# Shaping a minibinder against the VapC9 PIN-like domain

The surface this binder covers is an exposed loop, rich in proline, with aromatic and charged side chains around it. It belongs to the VapC9 PIN-like domain-containing protein of a Candidatus Bathyarchaeota archaeon. Every structure and binding outcome here is a computed prediction, with no measurement behind it.

Target: MIVLLDSSALLAPFEMGIDFVRGIFELTGGNVKLLLPFETIVELRRLSASRHKVAGMARLALETVKDIRVLPPTGMDCDDSLVFLAKTYKAAVATADSVLRRRLRALGIPVFYPAGEGRIMEAGFGEVMRII

Starting binder: MTAEEIINRLQEGVKRLWDRIEELGLPEIKEAYRANPEQPPDPDTVEDPELRELLRQFIEDFEEYKRVMAAQ

Predicted structure:
Amino acid sequence: MIVLLDSSALLAPFEMGIDFVRGIFELTGGNVKLLLPFETIVELRRLSASRHKVAGMARLALETVKDIRVLPPTGMDCDDSLVFLAKTYKAAVATADSVLRRRLRALGIPVFYPAGEGRIMEAGFGEVMRII
Amino acid sequence: MTAEEIINRLQEGVKRLWDRIEELGLPEIKEAYRANPEQPPDPDTVEDPELRELLRQFIEDFEEYKRVMAAQ
Repeated sequence: MIVLLDSSALLAPFEMGIDFVRGIFELTGGNVKLLLPFETIVELRRLSASRHKVAGMARLALETVKDIRVLPPTGMDCDDSLVFLAKTYKAAVATADSVLRRRLRALGIPVFYPAGEGRIMEAGFGEVMRII
Repeated sequence: MTAEEIINRLQEGVKRLWDRIEELGLPEIKEAYRANPEQPPDPDTVEDPELRELLRQFIEDFEEYKRVMAAQ
């Protein structure tokens, strides 16, 4: 199974104490391949260079993803890239952004999202498998 | 080249690619790339010399991006 990571999911360990990657591996039994949209890297690097409080967390997030394969740029914004790539690869999306999660679910794209207390939840996986 | 420099080149390069594709009226090339971003169209199959060079440069730039990021 392929999972696309957005910047909020990669910041979650540092902002919310939620280890998204570990949670995904536990939910899937390790049967997962993680991919990064190019636009996720751009967003994290922009944050890491900012004066924002998140800059340090973004630098840490960039270290945690060094071994994850990055896809070439799509020429679209971050959210549109995630939707397009998820459809292209029949992938799920990992996000801590509730607005993006709602959009993805409305399009039938499976998601991993935080539910609190270090938990990662999944939505839409049975629906995708049944439709195929 | 720095990570910032190659990232900026890639973002500019993909914009110039789409602009040229629109000018030529070849939306199928954009859609083929978006359908498989890891295997962009072969520049040697592209008839327009400017678009061919933009594709070559984009492919080379993404390979350079991968080298720069691996060195960090």

The binder has 72 residues and three helices. Its first helix lies against target Phe38, Val42 and Arg45, its third covers the target loop from Val70 to Pro73, and its second, with the loop that follows, reaches target Phe84 and Tyr89.

All mutations are in the binder. Each variant is built from and compared with the template, the best design so far.

## Glutamate 4 to valine, tyrosine 33 to histidine, glutamate 38 to leucine

For binding to the target, this trio is predicted to be highly detrimental. Binder Leu38 still touches target Leu71 but cannot replace the glutamate's salt bridge to Arg69 or hydrogen bond to Tyr89. Binder His33 also loses a hydrogen bond to the target's Pro73 backbone, so the blame may be shared.

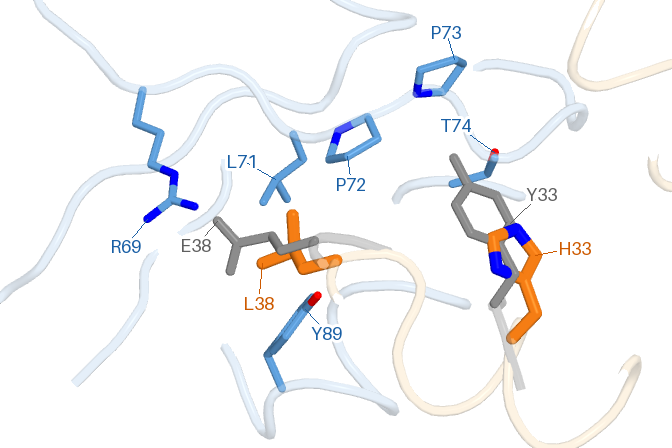
Glutamate 38 to leucine and tyrosine 33 to histidine near target Arg69, Pro73 and Tyr89, with old side chains gray, new ones orange and target residues blue. These views use one predicted model apiece and draw its polar contacts as dashes; the text goes by what most predictions agree on, which may be fewer bonds.

## Isoleucine 7 to asparagine, phenylalanine 62 to aspartate

This variant is expected to associate far less readily than the template, and has no reliable docked structure. Binder Ile7 rested on target Phe38 and Arg45, and binder Phe62 on target Leu71, Pro72 and Pro73. Polar replacements probably suit these greasy contacts poorly.

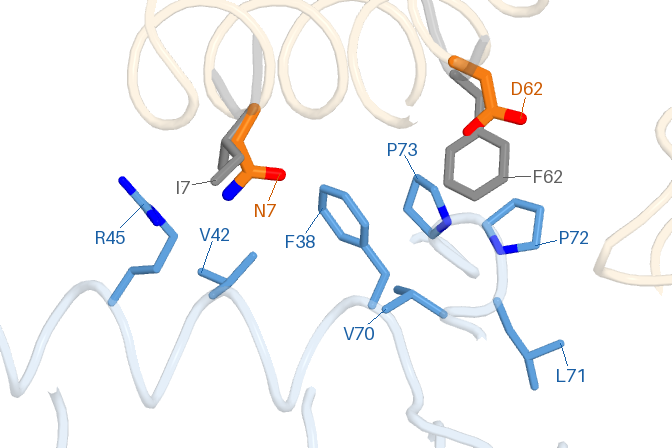
Isoleucine 7 to asparagine and phenylalanine 62 to aspartate, overlaid on the template pose by target Phe38 and Pro73.

## Leucine 10 to asparagine, phenylalanine 62 to methionine

These mutations greatly reduce predicted binding, leaving the pose uncertain. Binder Leu10 bridged target Phe38 and Pro73, a nonpolar setting for an amide. Methionine stays hydrophobic but lacks the flat ring that can stack against prolines.

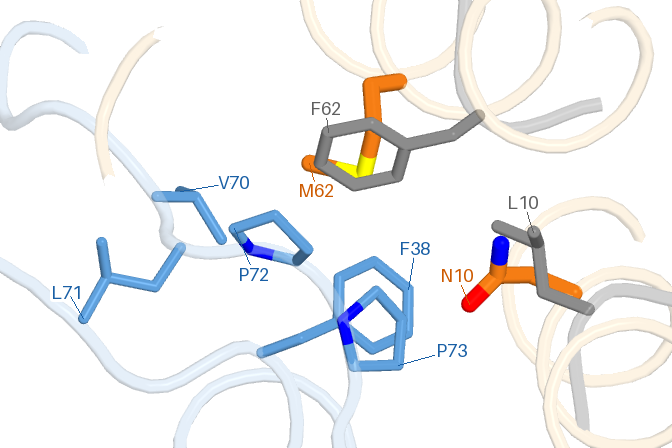
Leucine 10 to asparagine and phenylalanine 62 to methionine beside target Phe38 and Pro73.

## Glutamate 4 to aspartate, proline 37 to serine, glutamate 38 to glutamine, methionine 69 to serine

In this binder, the four changes sharply weaken modelled binding, and no clear pose emerges. Binder Pro37 leaned on target Tyr89, and binder Glu38 paired with target Arg69, so losing the ring and the charge may unsettle this loop. The other two positions only grazed target Arg45.

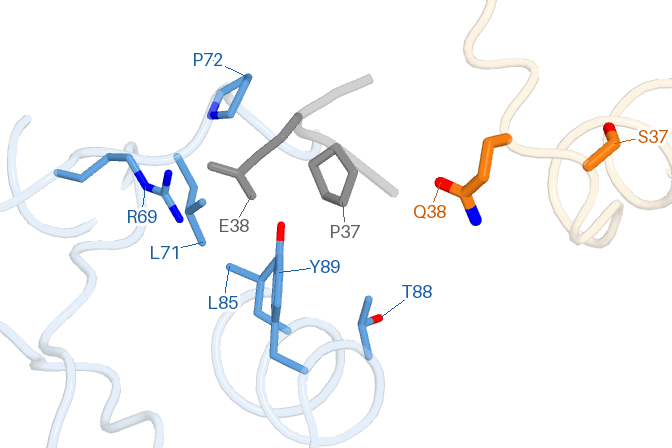
Proline 37 to serine and glutamate 38 to glutamine, overlaid on the template pose by target Arg69 and Tyr89.

## Glutamate 4 to tryptophan, tryptophan 18 to tyrosine, tyrosine 33 to valine

The predicted effect is very harmful, with no dependable pose. Binder Trp18 and Tyr33 hydrogen-bonded to the target backbone at Thr74 and Pro73, respectively. Tyrosine can still donate such a bond and valine's side chain cannot, while the bulky binder Trp4 is another suspect.

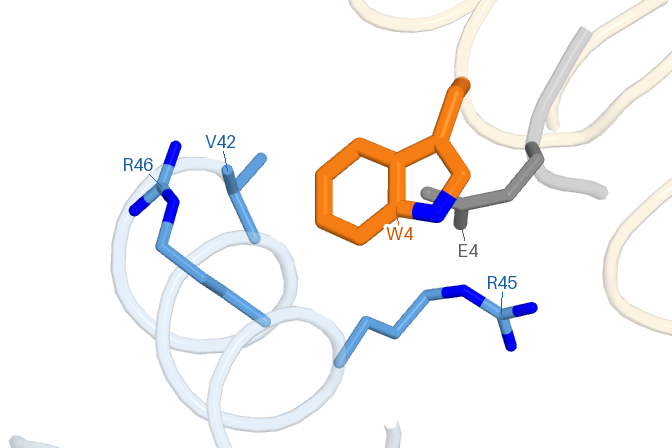
Glutamate 4 to tryptophan near target Val42, Arg45 and Arg46.

## Isoleucine 7 to leucine, phenylalanine 62 to leucine, tyrosine 65 to arginine

Association is computed to be much poorer, and the binder's placement is unresolved. Two binder rings disappear together: Phe62 from the target prolines, and Tyr65 from target Phe38 and Val70. Arginine probably fits that hydrophobic patch badly.

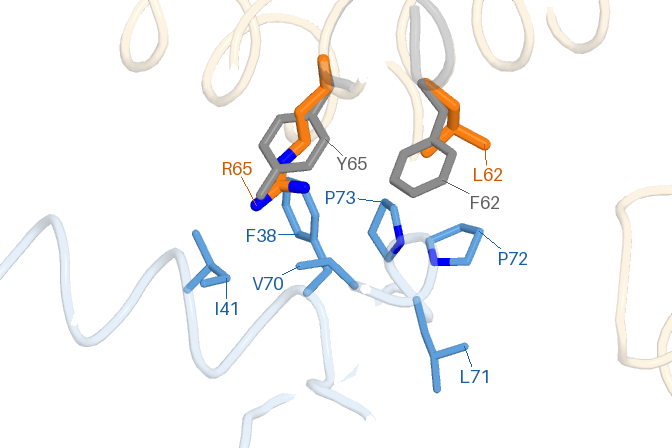
Phenylalanine 62 to leucine and tyrosine 65 to arginine, overlaid on the template pose by target Phe38, Val70 and Pro73.

## Proline 37 to alanine, phenylalanine 62 to glutamate, glutamine 72 to serine

Predicted binding falls steeply, again without a trustworthy pose. Burying a carboxylate against target Leu71 and the prolines is the likeliest problem, though binder Ala37 also offers target Tyr89 less surface.

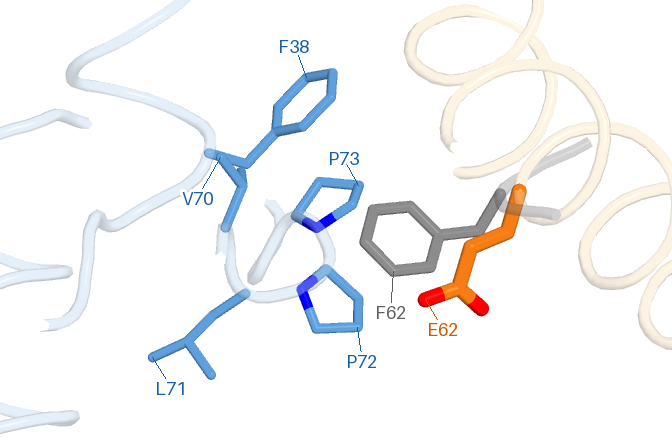
Phenylalanine 62 to glutamate, overlaid on the template pose by target Leu71, Pro72 and Pro73.

## Glutamate 4 to aspartate, glutamate 38 to glutamine

These two conservative mutations cut expected binding heavily and leave no settled pose. Binder position 4 stays acidic and was peripheral, so suspicion falls on binder Gln38, which keeps glutamate's shape but cannot form a salt bridge with target Arg69.

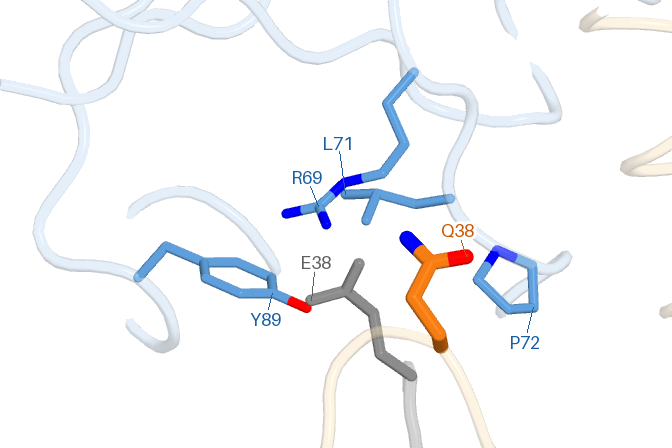
Glutamate 38 to glutamine, overlaid on the template pose by target Arg69 and Tyr89.

## Valine 14 to isoleucine, proline 37 to leucine, tyrosine 65 to phenylalanine

For predicted binding, this combination is beneficial. Binder Ile14 adds target Pro73 to its Gly75 contact, and binder Leu37 trades target Tyr89 for Pro72 and Thr74. Without the hydroxyl, binder Phe65 reaches target Ile41 as well as Phe38 and Val70. Broader nonpolar packing plausibly explains the gain, and all three mutations enter the template.

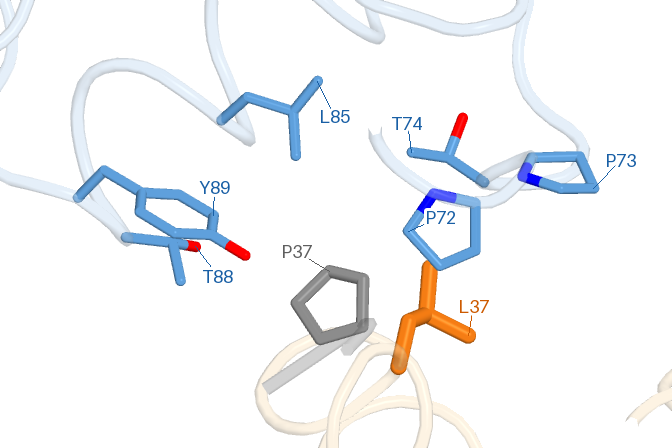
Proline 37 to leucine near target Pro72, Thr74 and Tyr89.

## Leucine 10 to threonine, leucine 37 to glutamine, phenylalanine 62 to methionine

This variant should associate far less readily than the new template, according to a prediction that cannot place it firmly. Polar groups replace the binder leucines on target Phe38 and on Pro72 and Thr74, while the ring over the prolines goes too.

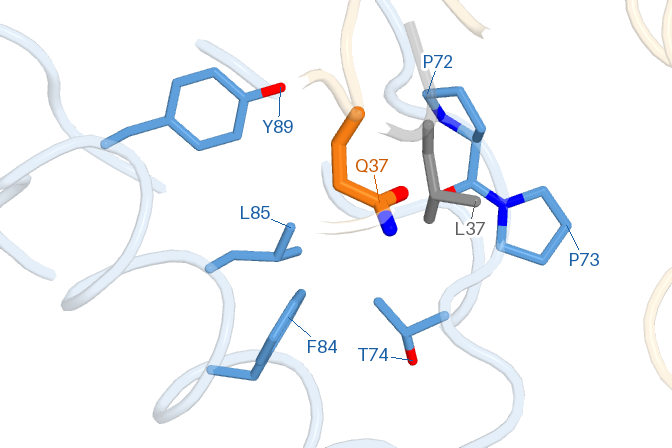
Leucine 37 to glutamine beside target Pro72 and Thr74.

## Isoleucine 7 to leucine, glutamate 31 to aspartate, alanine 35 to serine, glutamate 38 to lysine

The result is a large drop in modelled binding. Binder Lys38 gives up target Arg69, Leu71 and Pro72 and settles against Tyr89, as like charges repelling would suggest. Binder Leu7 keeps its contact with target Phe38, and the other two positions contribute little contact before or after.

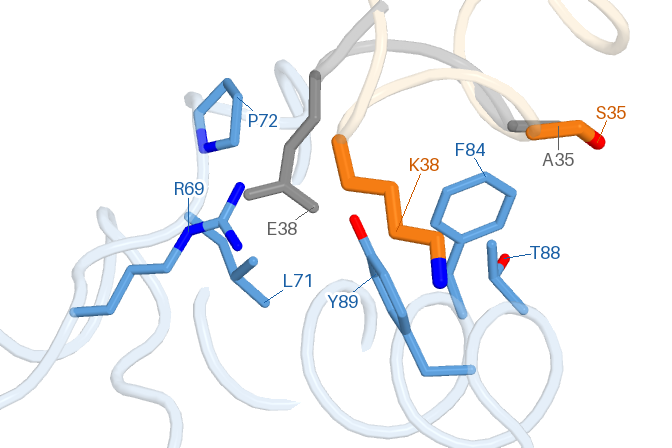
Glutamate 38 to lysine and alanine 35 to serine near target Arg69, Phe84 and Tyr89.

## Glutamate 4 to glutamine, leucine 10 to alanine, phenylalanine 65 to tyrosine, methionine 69 to isoleucine

These mutations severely reduce predicted binding, and the pose becomes doubtful. In this template binder Glu4 forms a salt bridge with target Arg45, which glutamine cannot. Shrinking binder Leu10 and restoring the hydroxyl at 65 may also loosen packing around target Phe38.

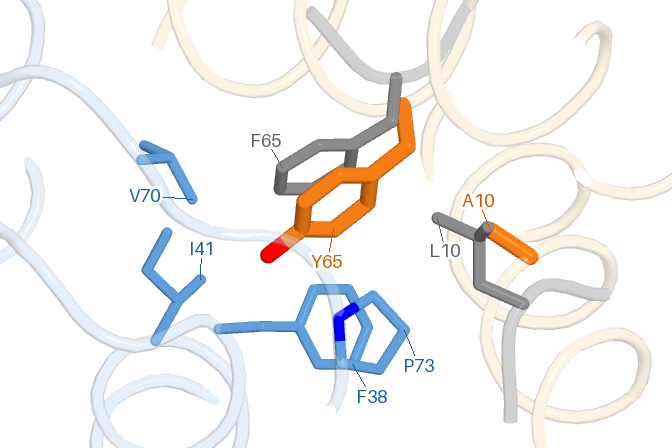
Leucine 10 to alanine and phenylalanine 65 to tyrosine, overlaid on the template pose by target Phe38 and Ile41.

## Alanine 3 to leucine, glutamate 4 to aspartate, tryptophan 18 to phenylalanine, valine 46 to isoleucine

Here the computed effect is favorable. Binder Leu3 now lies against target Arg45, whose long aliphatic stem suits it, while binder Asp4 preserves the salt bridge. Binder Phe18 loses the hydrogen bond to target Thr74, Glu38 loses its bond to target Tyr89, and Ile46 makes no lasting contact. The added packing may outweigh those losses, and all four mutations carry forward.

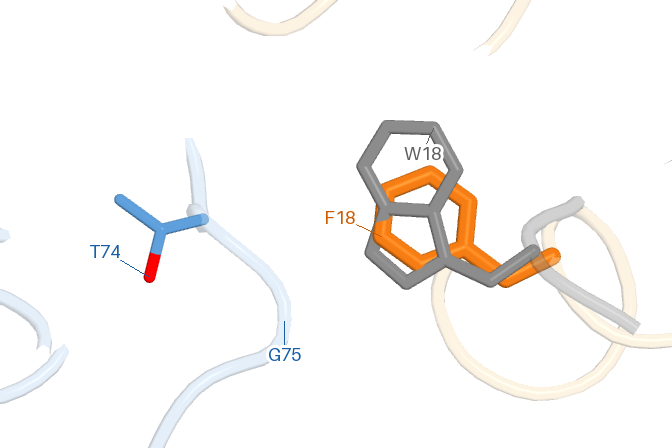
Tryptophan 18 to phenylalanine beside target Thr74 and Gly75.

## Glutamate 38 to arginine, phenylalanine 65 to tryptophan

Expected association is far weaker, with no convincing pose. Binder Arg38 would put a positive charge beside target Arg69, and tryptophan may be too large for the space at target Phe38, Ile41 and Val70.

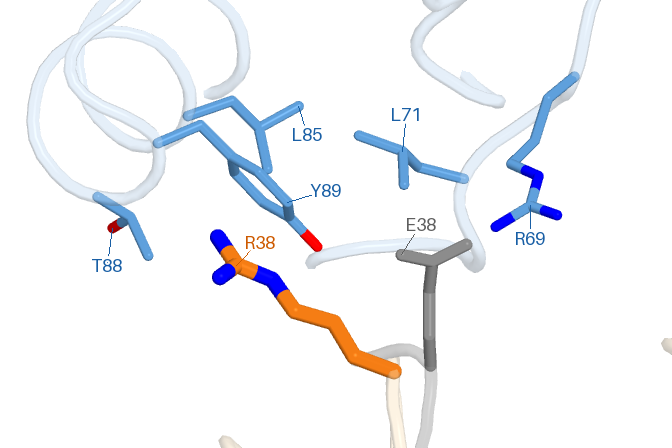
Glutamate 38 to arginine, overlaid on the template pose by target Arg69 and Leu71.

## Aspartate 4 to glutamate, leucine 37 to proline, phenylalanine 65 to tyrosine

These three reversions lower predicted binding substantially. The salt bridge to target Arg45 survives, and binder Pro37 touches target Pro72 and Tyr89. Binder Tyr65 loses target Ile41 and binder Gln11 leaves target Phe38, but such modest shifts do not fully explain the drop.

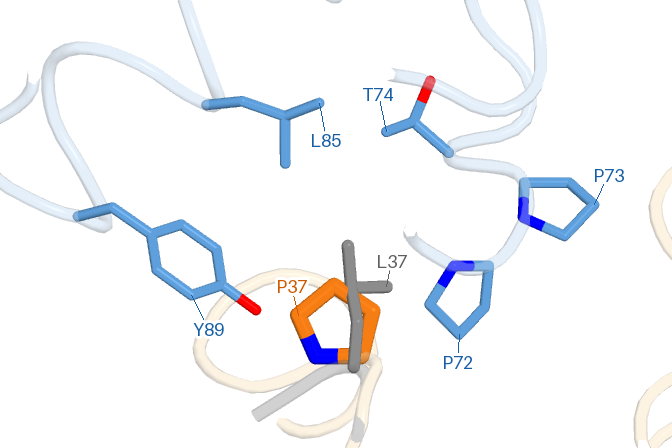
Leucine 37 to proline near target Pro72 and Tyr89.

## Glutamine 11 to arginine, tyrosine 33 to phenylalanine, glutamine 72 to leucine

This set leaves modelled binding essentially unchanged, so the template stays. Binder Arg11 covers target Phe38 and Val42 as glutamine did. Binder positions 33 and 72 lose hydrogen bonds to the target backbone at Pro73 and Leu62, suggesting that these bonds are dispensable or offset by new packing along the target loop.

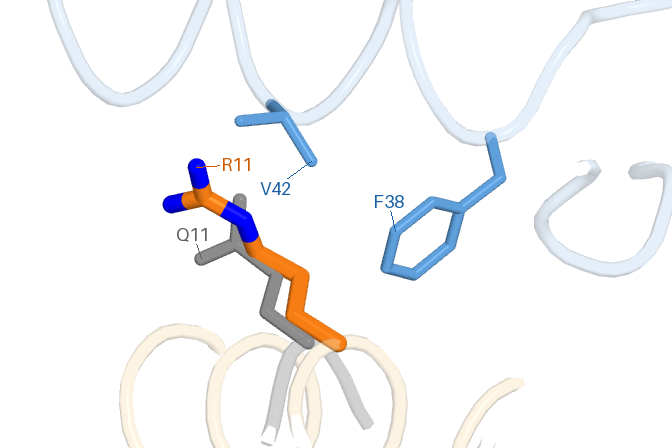
Glutamine 11 to arginine beside target Phe38 and Val42.

## Isoleucine 14 to valine, tyrosine 33 to histidine, arginine 34 to lysine

The prediction for this trio is strongly unfavorable. Binder Lys34 keeps target Phe84 but loses arginine's contact with Met76 and its hydrogen bond to the Thr74 backbone. Binder Val14 retains its contacts, while His33 loses its bond to target Pro73. Since phenylalanine was tolerated without that bond, the missing guanidinium or the smaller, more polar ring at 33 seems more to blame.

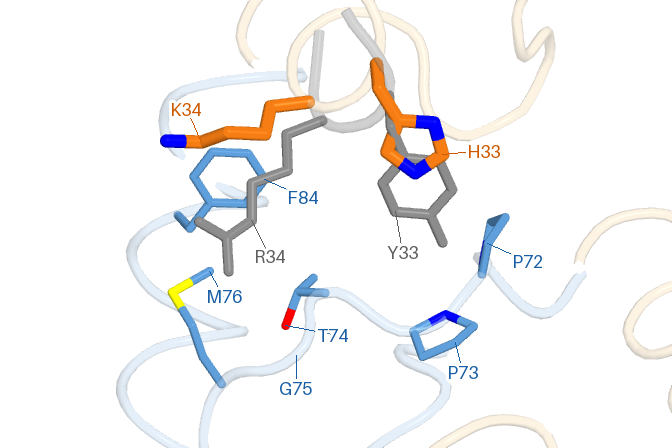
Arginine 34 to lysine and tyrosine 33 to histidine near target Pro73, Met76 and Phe84.

## Phenylalanine 18 to tyrosine, asparagine 36 to aspartate

This variant is predicted to associate more readily and becomes the template. Where phenylalanine only brushed the target loop, binder Tyr18 rests on target Thr74 and hydrogen-bonds to its backbone. Binder Asp36 merely skims target Tyr89, making the new hydroxyl the likelier contributor. The earlier loss with Tyr18 may therefore reflect its companion mutations.

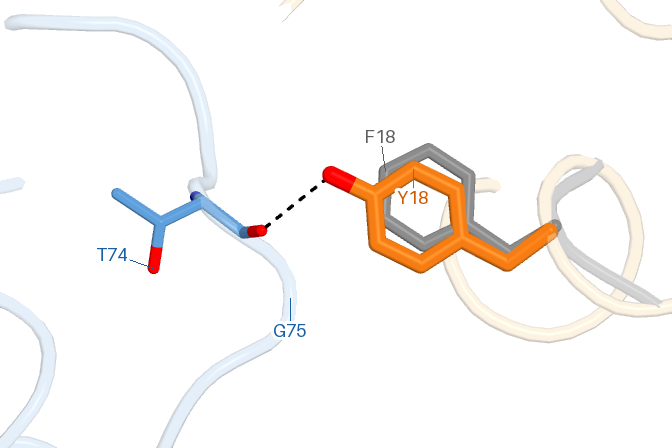
Phenylalanine 18 to tyrosine beside target Thr74 and Gly75.

## Aspartate 4 to threonine, glutamine 11 to aspartate, tyrosine 18 to tryptophan

These mutations greatly diminish computed binding. Binder Thr4 touches target Arg45 without a salt bridge, the short, charged binder Asp11 leaves target Phe38 and Val42, and binder Trp18 swaps the bond to target Thr74 for contact with Gly75. Binder Leu3 and Ile7 also lose packing, suggesting that the first helix loosens.

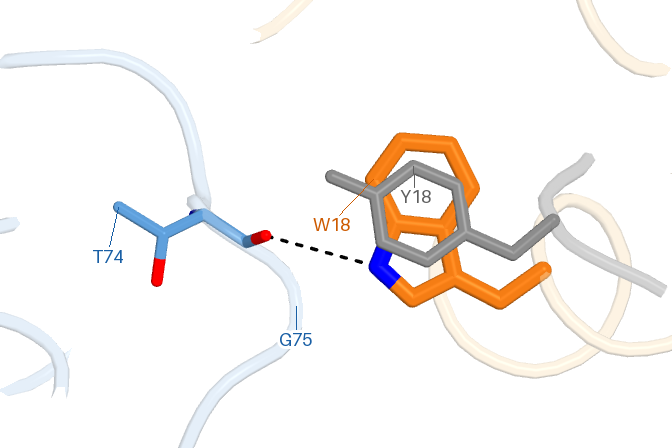
Tyrosine 18 to tryptophan beside target Thr74 and Gly75.

## What the target wants

The best design is the Tyr18 and Asp36 variant, which also carries Leu3, Asp4, Ile14, Leu37, Ile46 and Phe65. Its predicted binding is far better than the starting binder's, and its interface is confidently modelled.

Final binder: MTLDEIINRLQEGIKRLYDRIEELGLPEIKEAYRADLEQPPDPDTIEDPELRELLRQFIEDFEEFKRVMAAQ

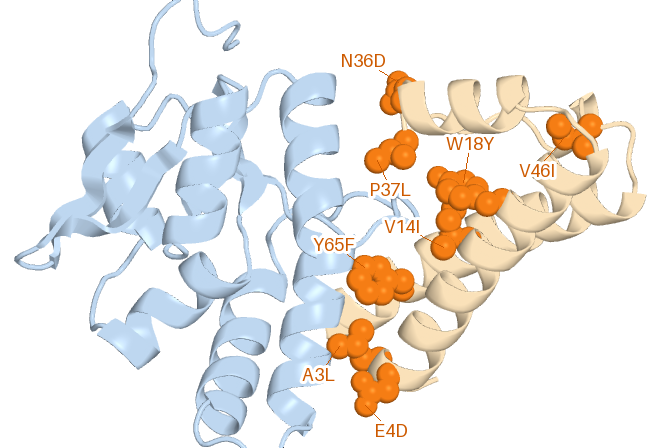
The final complex, with the target pale blue, the binder pale orange and side chains that differ from the start as orange spheres.

Because mutations always came in groups, preferences at single positions are inferences. The predictions favor a hydrophobic center: binder Ile7, Leu10 and Phe65 around target Phe38, and binder Ile14, Leu37, Phe58 and Phe62 along the target's proline loop.

Around it, they favor binder Glu38 facing target Arg69, and an acid at binder position 4, with Leu3 beside it, facing target Arg45. Binder Tyr18 suits the target's Thr74 backbone, and binder Arg34 suits target Met76 and Phe84. Binder position 11 accepts glutamine or arginine, and 33 accepts tyrosine or phenylalanine.

The predictions argue against small or polar residues in the center, a neutral or positive side chain at binder position 38, and replacing binder Phe62, even with another hydrophobic residue.